# Nanobody edits at a helical site on a Bacillus sigma-70 region 2 protein

A histidine lay between nonpolar side chains and a set of aspartates on the helical surface studied here. The target was an RNA polymerase sigma-70 region 2 domain-containing protein from Bacillus, possibly a single domain of it, and the binder was a nanobody. All structures and outcomes were computed, and binding was never measured.

Target sequence: MIRVKDIEIVEGLRKQDMLALHTAIDRYGDLIYKVVHSVLDTAHSKVLVDECVDDILLIVWYNISSYDEKRGKFRNWLISVAKFKAIDYKRKSNKVYQLQEFQQKIYVEGKNVNLTKYEGILSVNIFWEF

Starting nanobody: QVQLVEYGGGSVQAGGYLRLSCVASGSLSDFLLMGWYRQAPGKERELVASIFSTGITLYADSVKGRFTISRDNAKNTVYLQMNSLKPEDTAVYYCAARNRKGSSGRYWGQGTQVTVSS

A model of the two together, with the target as the first chain:
């Protein structure tokens, strides 16, 4: 098996090539789970972790244009996206515990995901912290 | 351990349609992505369509507008509806499932033949 460089993964994602997403998962899936677990700190919430990871991968797929090679390495950008989303999940989980309504922002329920919602969440500046 | 079994392959004339099914032995919610690959004689296996556990779908350019992937969680089944079939679609079609882990979570079916005659 030939190892694909990060730049090839990024270029494939920019072109909406499904293989690039699968390659990113092969290379970085375990890292993403590790980051989410370190933030959510919940060994018993497999469902919450799985949902968070799904959202992180959708952000990568739909918002790769916010990654700028001049600002840092792809791996570090990916860690920042994962941390941001996991923090959002932690905050949302606390509100559910308190039965506070807040419509799920954003509506992640269930559909073909509309890019507008992910664009609204992904203000590019919050993913660039190194 | 996961087993994937494909159904629905066969022969059809160009312009026709087929629907493939892939039945999984475990819960579909345990997979990040499921999808269909195909391999024509003498060619490399290529990704045709993928579906996330959330229901979001992705397609290869060569099949957009003609193929639809869908899932039924209650039946643990993923479908590929193939319309407007062309001779170029002739291949063995494989169902695949990917866990939420790296490469160790990938599973394949045995494949089903699709033949499109002109």
């Amino acid at each position: 098996m030939i190892r694909v460089k990060d730049i090839e993964i990024v270029e494939g994602l920019r072109k909406q090539d499904m293989l690039a997403l699968h390659t990113a998962i092969d290379r970085y899936g375990d890292l993403i789970y590790k980051v989410v677990h370190s933030v959510l700190d919940t060994a018993h919430s497999k469902v919450l972790v799985d949902e968070c990871v799904d959202d992180i991968l959708l952000i990568v797929w739909y918002n790769i244009s916010s990654y700028d090679e001049k600002r840092g390495k792809f791996r570090n950008w990916l860690i920042s996206v994962a941390k941001f989303k996991a923090i959002d999940y932690k905050r949302k989980s606390n509100k559910v515990y308190q039965l506070q309504e807040f419509q799920q922002k954003i509506y992640v329920e269930g559909k073909n995901v509309n890019l507008t919602k992910y664009e609204g969440i992904l203000s590019v500046n919050i993913f660039w912290e190194f | 351990q996961v087993q994937l079994v494909e159904y629905g392959g066969g022969s059809v004339q160009a312009g026709g349609y087929l629907r493939l099914s892939c039945v999984a032995s475990g819960s579909l919610s345990d997979f990040l992505l499921m999808g269909w690959y195909r391999q024509a004689p003498g060619k490399e296996r290529e990704l045709v369509a993928s579906i996330f556990s959330t229901g979001i779908t992705l397609y290869a350019d060569s099949v957009k507008g003609r193929f639809t992937i869908s899932r039924d969680n209650a039946k643990n089944t993923v479908y590929l509806q193939m319309n407007s079939l062309k001779p170029e679609d002739t291949a063995v079609y494989y169902c695949a499932a990917r866990n939420r882990k790296g490469s160790s979570g990938r599973y394949w079916g045995q494949g089903t033949q699709v033949t499109v005659s002109s």

Residues were numbered sequentially along each chain, without an antibody numbering scheme. Every edit was made in the binder, and each design was compared with its parent, the best design up to that point.

## Design 1: R98→K

R98→K in CDR3 was disfavored by the calculation. The arginine had hydrogen-bonded to target H22, lain against H22 and I25, and formed a salt bridge with D26. Lysine kept the charge but gave no reliable pose, suggesting that the broad guanidinium group mattered.

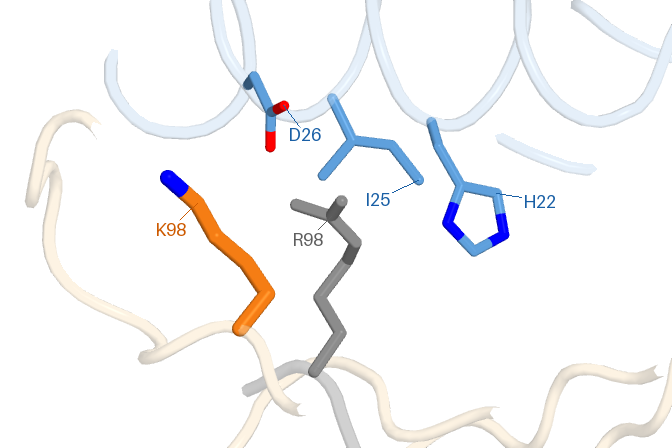
R98→K near target H22, I25 and D26, with the old side chain gray, the new one orange and target residues blue. Dashes in these pictures mark polar contacts in a single prediction; the discussion ignores those that don't recur across predictions.

## Design 2: F52→S

The predicted effect of F52→S in CDR2 was negative. The ring had rested on target L21 and L58. With serine, probably too small and polar to cover these leucines, the binder could not be placed with confidence.

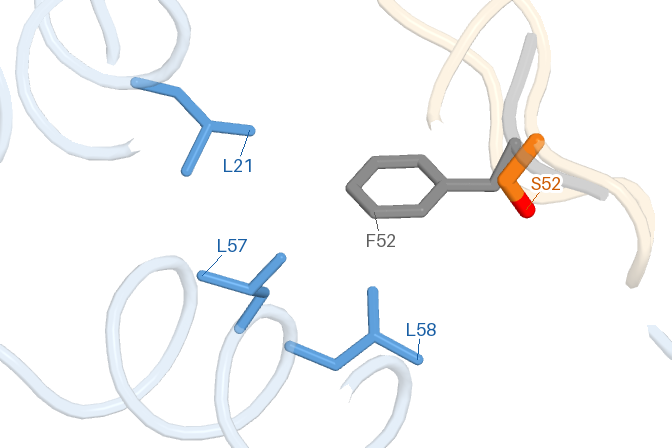
F52→S laid onto the parent's pose, with target L21, L57 and L58.

## Design 3: S53→T + T54→G

With S53→T + T54→G in CDR2, the modelled interaction got weaker. Binder S53 had hydrogen-bonded to target D54, while binder T54 had only grazed target L58. The pose became uncertain, and neither the added methyl group nor the flexible glycine could be blamed individually.

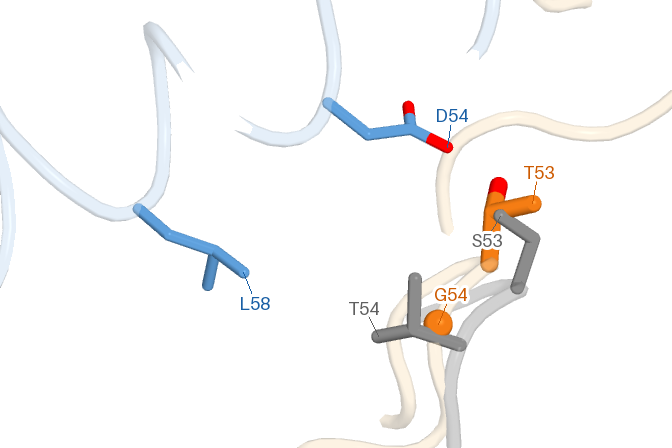
S53→T + T54→G laid onto the parent's pose, with target D54 and L58.

## Design 4: L32→K

The calculation disfavored L32→K in CDR1. Leucine had sat against target I25, D54 and L57, and lysine yielded no dependable pose. Despite the nearby aspartate, a charge was probably unwelcome between the nonpolar side chains.

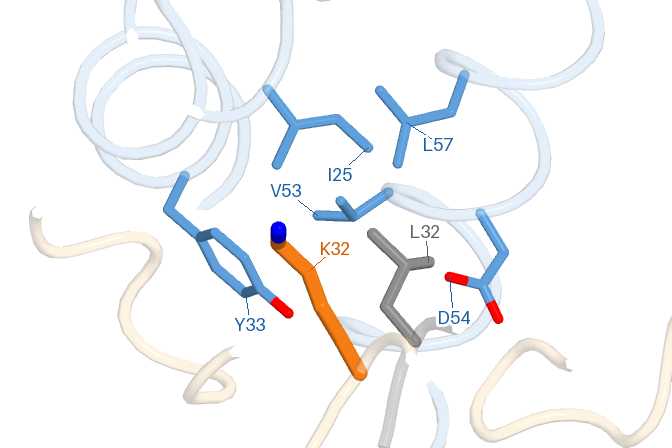
L32→K with target I25, Y33, V53, D54 and L57.

## Design 5: F52→Q

F52→Q had a negative predicted effect. Glutamine was larger than serine, yet it too left the pose unresolved. Both results suggested that target L21 and L58 needed a nonpolar partner like the original ring.

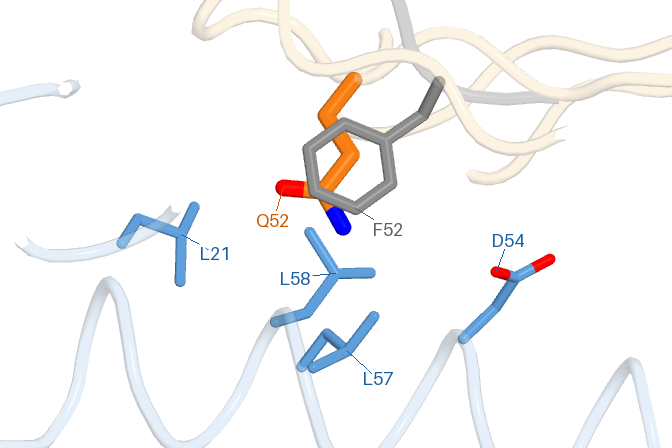
F52→Q with target L21, D54, L57 and L58.

## Design 6: S103→L

S103→L in CDR3 made the modelled interaction stronger and was carried forward. Serine had only brushed target D26, whereas leucine lay against G29 and made a backbone hydrogen bond to D30. Lacking a side chain, the glycine plausibly left room for leucine to settle on the helix.

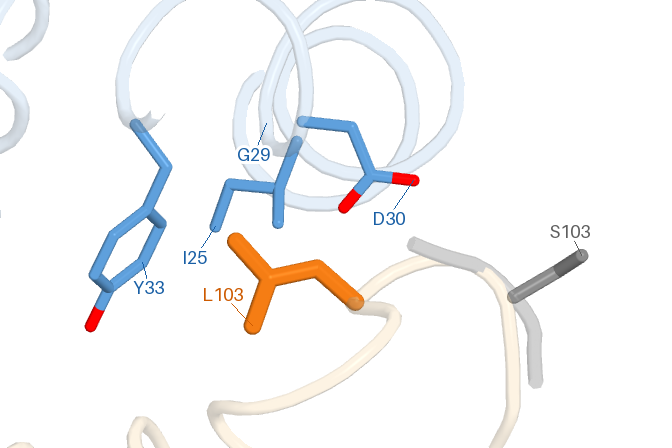
S103→L with target I25, G29, D30 and Y33, the old binder laid onto the new pose.

## Design 7: L103→Y

L103→Y was disfavored by the calculation. Tyrosine still covered target G29 and also lay against D30 and Y33, but the backbone hydrogen bond to D30 disappeared. That loss may have outweighed the broader contact.

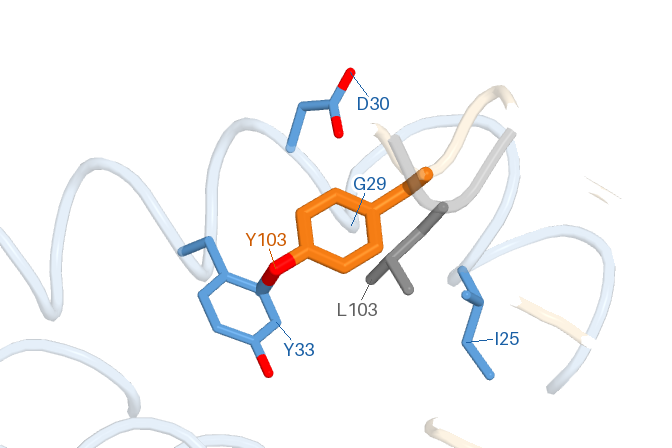
L103→Y with target I25, G29, D30 and Y33.

## Design 8: T54→S

T54→S left the modelled interaction essentially unchanged, and the parent was retained. Threonine had leaned on target D54 in this parent, while serine scarcely reached it. The methyl group apparently contributed little.

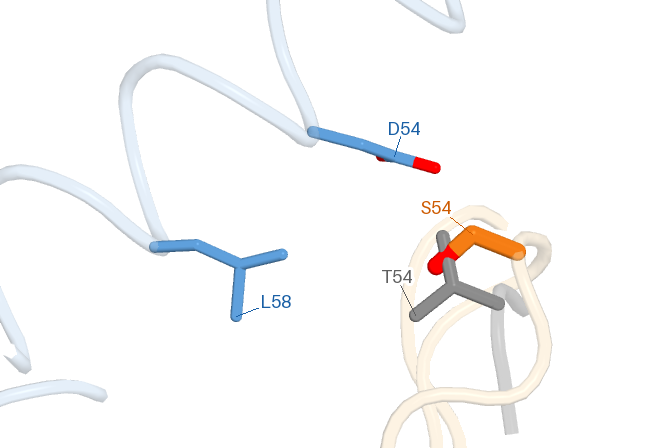
T54→S with target D54 and L58.

## Design 9: G102→K

For G102→K in CDR3 the predicted effect was positive, and this design became the parent. Glycine and lysine both made only glancing contact with target D30, so the contacts did not explain the gain. A positive charge near an acidic surface may have helped.

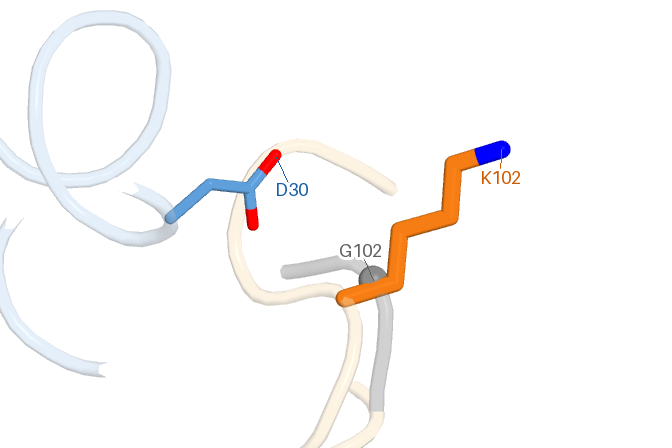
G102→K with target D30.

## Design 10: R106→G

The modelled interaction weakened with R106→G in CDR3. The salt bridge to target D26 vanished, and glycine made no lasting contact. Binder L32 shifted from target L57 to D50, while binder R100 lost its salt bridge with D54 and met Y33 and K46. The arginine may therefore have steadied the wider interface.

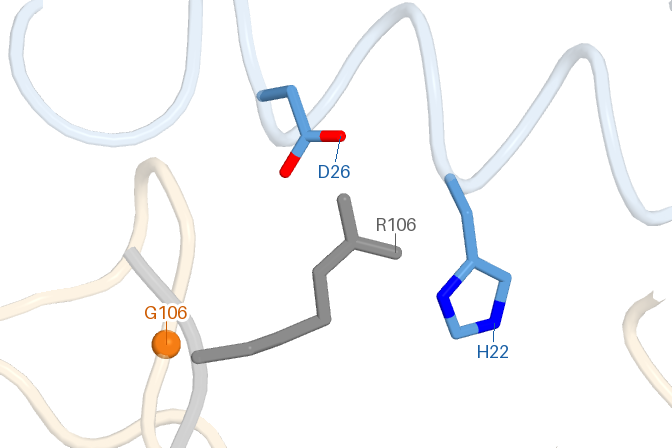
R106→G with target H22 and D26.

## Design 11: T54→S + I56→L

The calculation favored T54→S + I56→L, and both edits were kept. Binder S54 rested on target D54 and L58, which threonine had only skimmed. Isoleucine had contacted target L58, whereas leucine also reached W61 and Y62. Binder F52 traded target L58 for I25, and binder L32 and L47 gained I25 and L19, respectively, although binder S104 lost a backbone hydrogen bond to D30.

Because T54→S had been neutral earlier, leucine's reach toward the aromatic rings was the likelier cause, but I56→L was never tested alone.

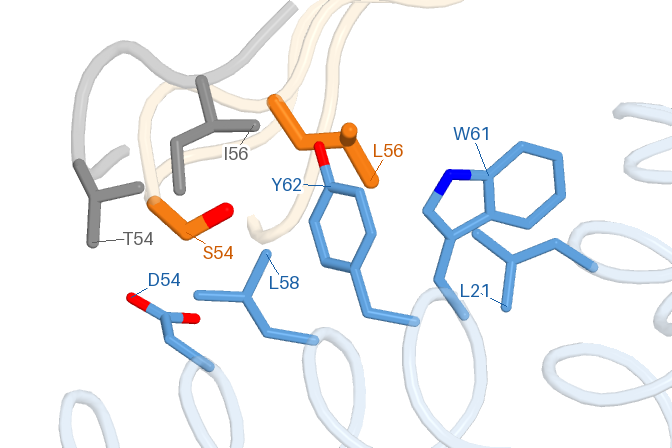
T54→S + I56→L with target L21, D54, L58, W61 and Y62.

## Design 12: S50→R

S50→R in CDR2 had a strongly negative predicted effect. Serine had hydrogen-bonded to target H22, and arginine produced no trustworthy pose. The long, charged side chain probably could not fit where the small hydroxyl had.

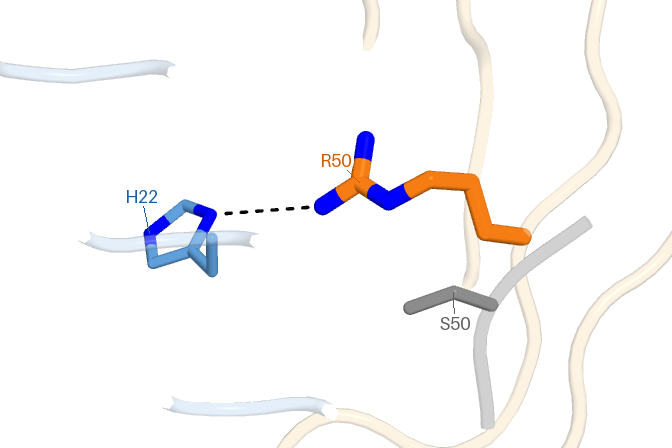
S50→R with target H22.

## Design 13: S50→G + S54→Y

S50→G + S54→Y made the modelled interaction much weaker. Glycine gave up the hydrogen bond to target H22 and only grazed M18, while tyrosine kept target D54 but lost L58. Binder L32 and L47 lost target I25 and L19, respectively, although binder K102 gained a salt bridge with D30. The missing hydroxyl was a plausible cause, but its effect could not be separated from the tyrosine's.

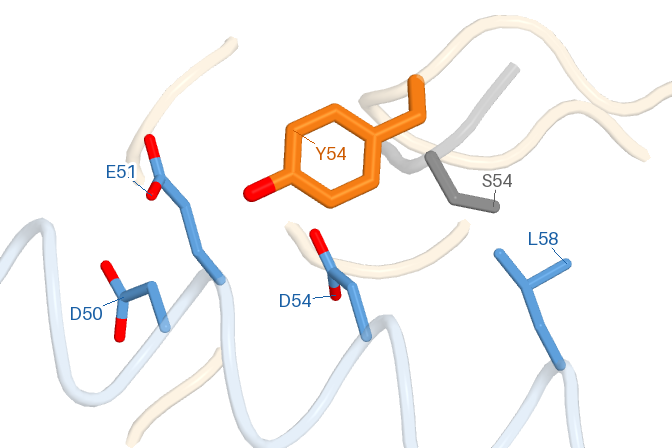
S54→Y with target D50, E51, D54 and L58.

## Design 14: N99→P

N99→P in CDR3 was favored by the calculation and carried forward. Neither side chain contacted the target persistently. However, binder K102 gained a salt bridge with target D30, and binder S104 gained contact with D26 and a backbone hydrogen bond to D30. Contacts of binder L47 with target L19 and binder S54 with target D54 lapsed. Proline may have acted indirectly by stiffening the loop in a suitable shape.

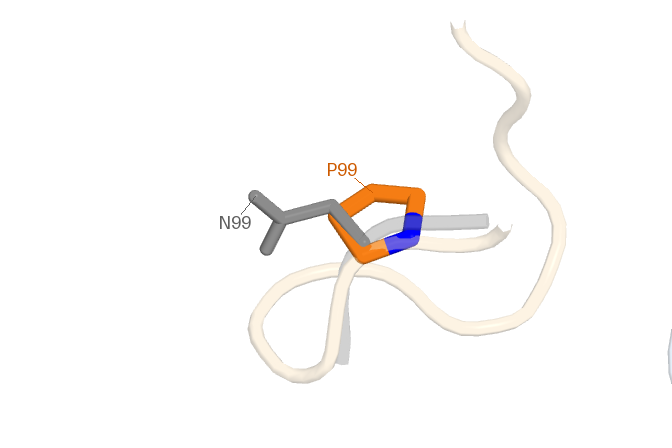
N99→P, with no target residue close enough to be drawn.

## Design 15: L56→F + R98→P

L56→F + R98→P was heavily disfavored by the calculation. Phenylalanine retained target L58 and Y62 but lost W61, and proline kept none of the arginine's contacts with H22, I25 and D26. Binder L32 moved from target I25 and L57 to Y33 and V53, and binder F52 from I25 to D54. Design 1 made the loss of arginine a likely contributor, though neither edit was isolated.

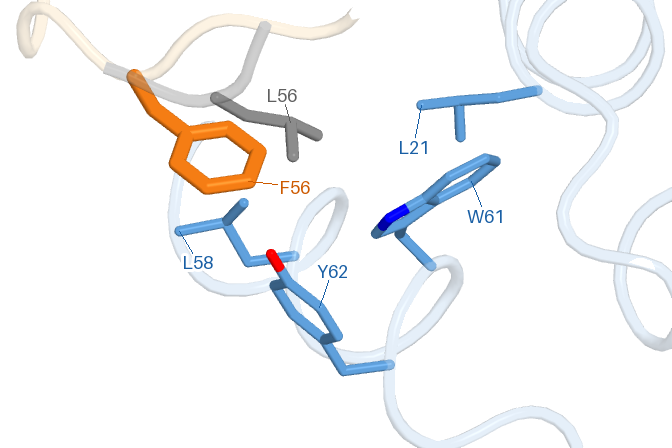
L56→F with target L21, L58, W61 and Y62.

## Design 16: L103→Y

On this parent, the predicted effect of L103→Y was about neutral, and leucine was retained. Tyrosine kept target G29, added Y33 and V53 and, unlike in design 7, preserved the backbone hydrogen bond to D30. Binder L47 regained target L19, but binder S104 lost its contact with D26 and its backbone bond to D30. These changes may have cancelled out.

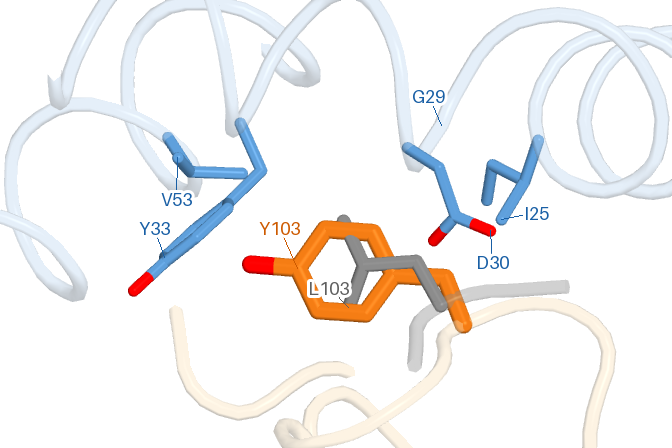
L103→Y with target I25, G29, D30, Y33 and V53.

## The final design

Design 14 was the best overall, carrying T54→S + I56→L + N99→P + G102→K + S103→L. Its interface was predicted with confidence, and its modelled interaction was far stronger than that of the starting nanobody.

Final nanobody: QVQLVEYGGGSVQAGGYLRLSCVASGSLSDFLLMGWYRQAPGKERELVASIFSSGLTLYADSVKGRFTISRDNAKNTVYLQMNSLKPEDTAVYYCAARPRKKLSGRYWGQGTQVTVSS

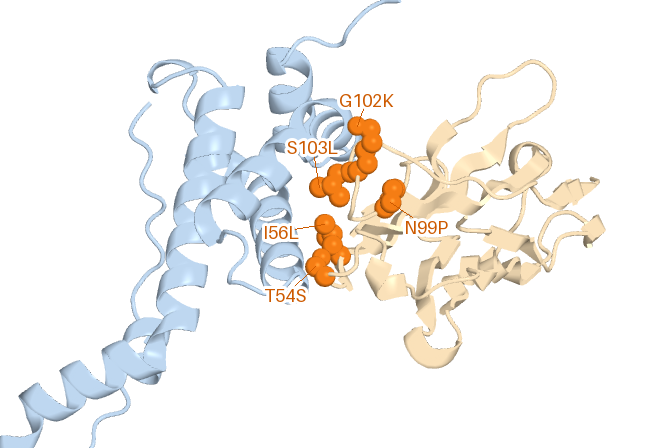
The final complex, with the target pale blue, the binder pale orange and side chains that differ from the start as orange spheres.

## What the predictions favored at this site

Around target H22, the predictions favored a small hydroxyl at binder position 50 and arginine at 98, which also reached target D26. Binder L33 and framework L47 flanked the histidine but were never varied.

The nonpolar surface called for hydrophobic partners: binder L32 on target I25 and L57, binder F52 on L21 and I25, and binder L56 on target L58, W61 and Y62. The unedited binder L58 covered target M18 and W61.

The aspartates were best met by basic or hydrogen-bonding groups, with binder R106 at target D26, binder K102 and S104 at D30, and binder S53 and R100 at D54. Leucine at binder position 103 suited the space over target G29, and proline at 99 appeared to support that loop.

The changes to avoid were polar or charged side chains at binder positions 32 and 52, a bulky charge at 50, and loss of arginine at 98 or 106. Tyrosine at 103 touched more of the target than leucine but brought no predicted gain.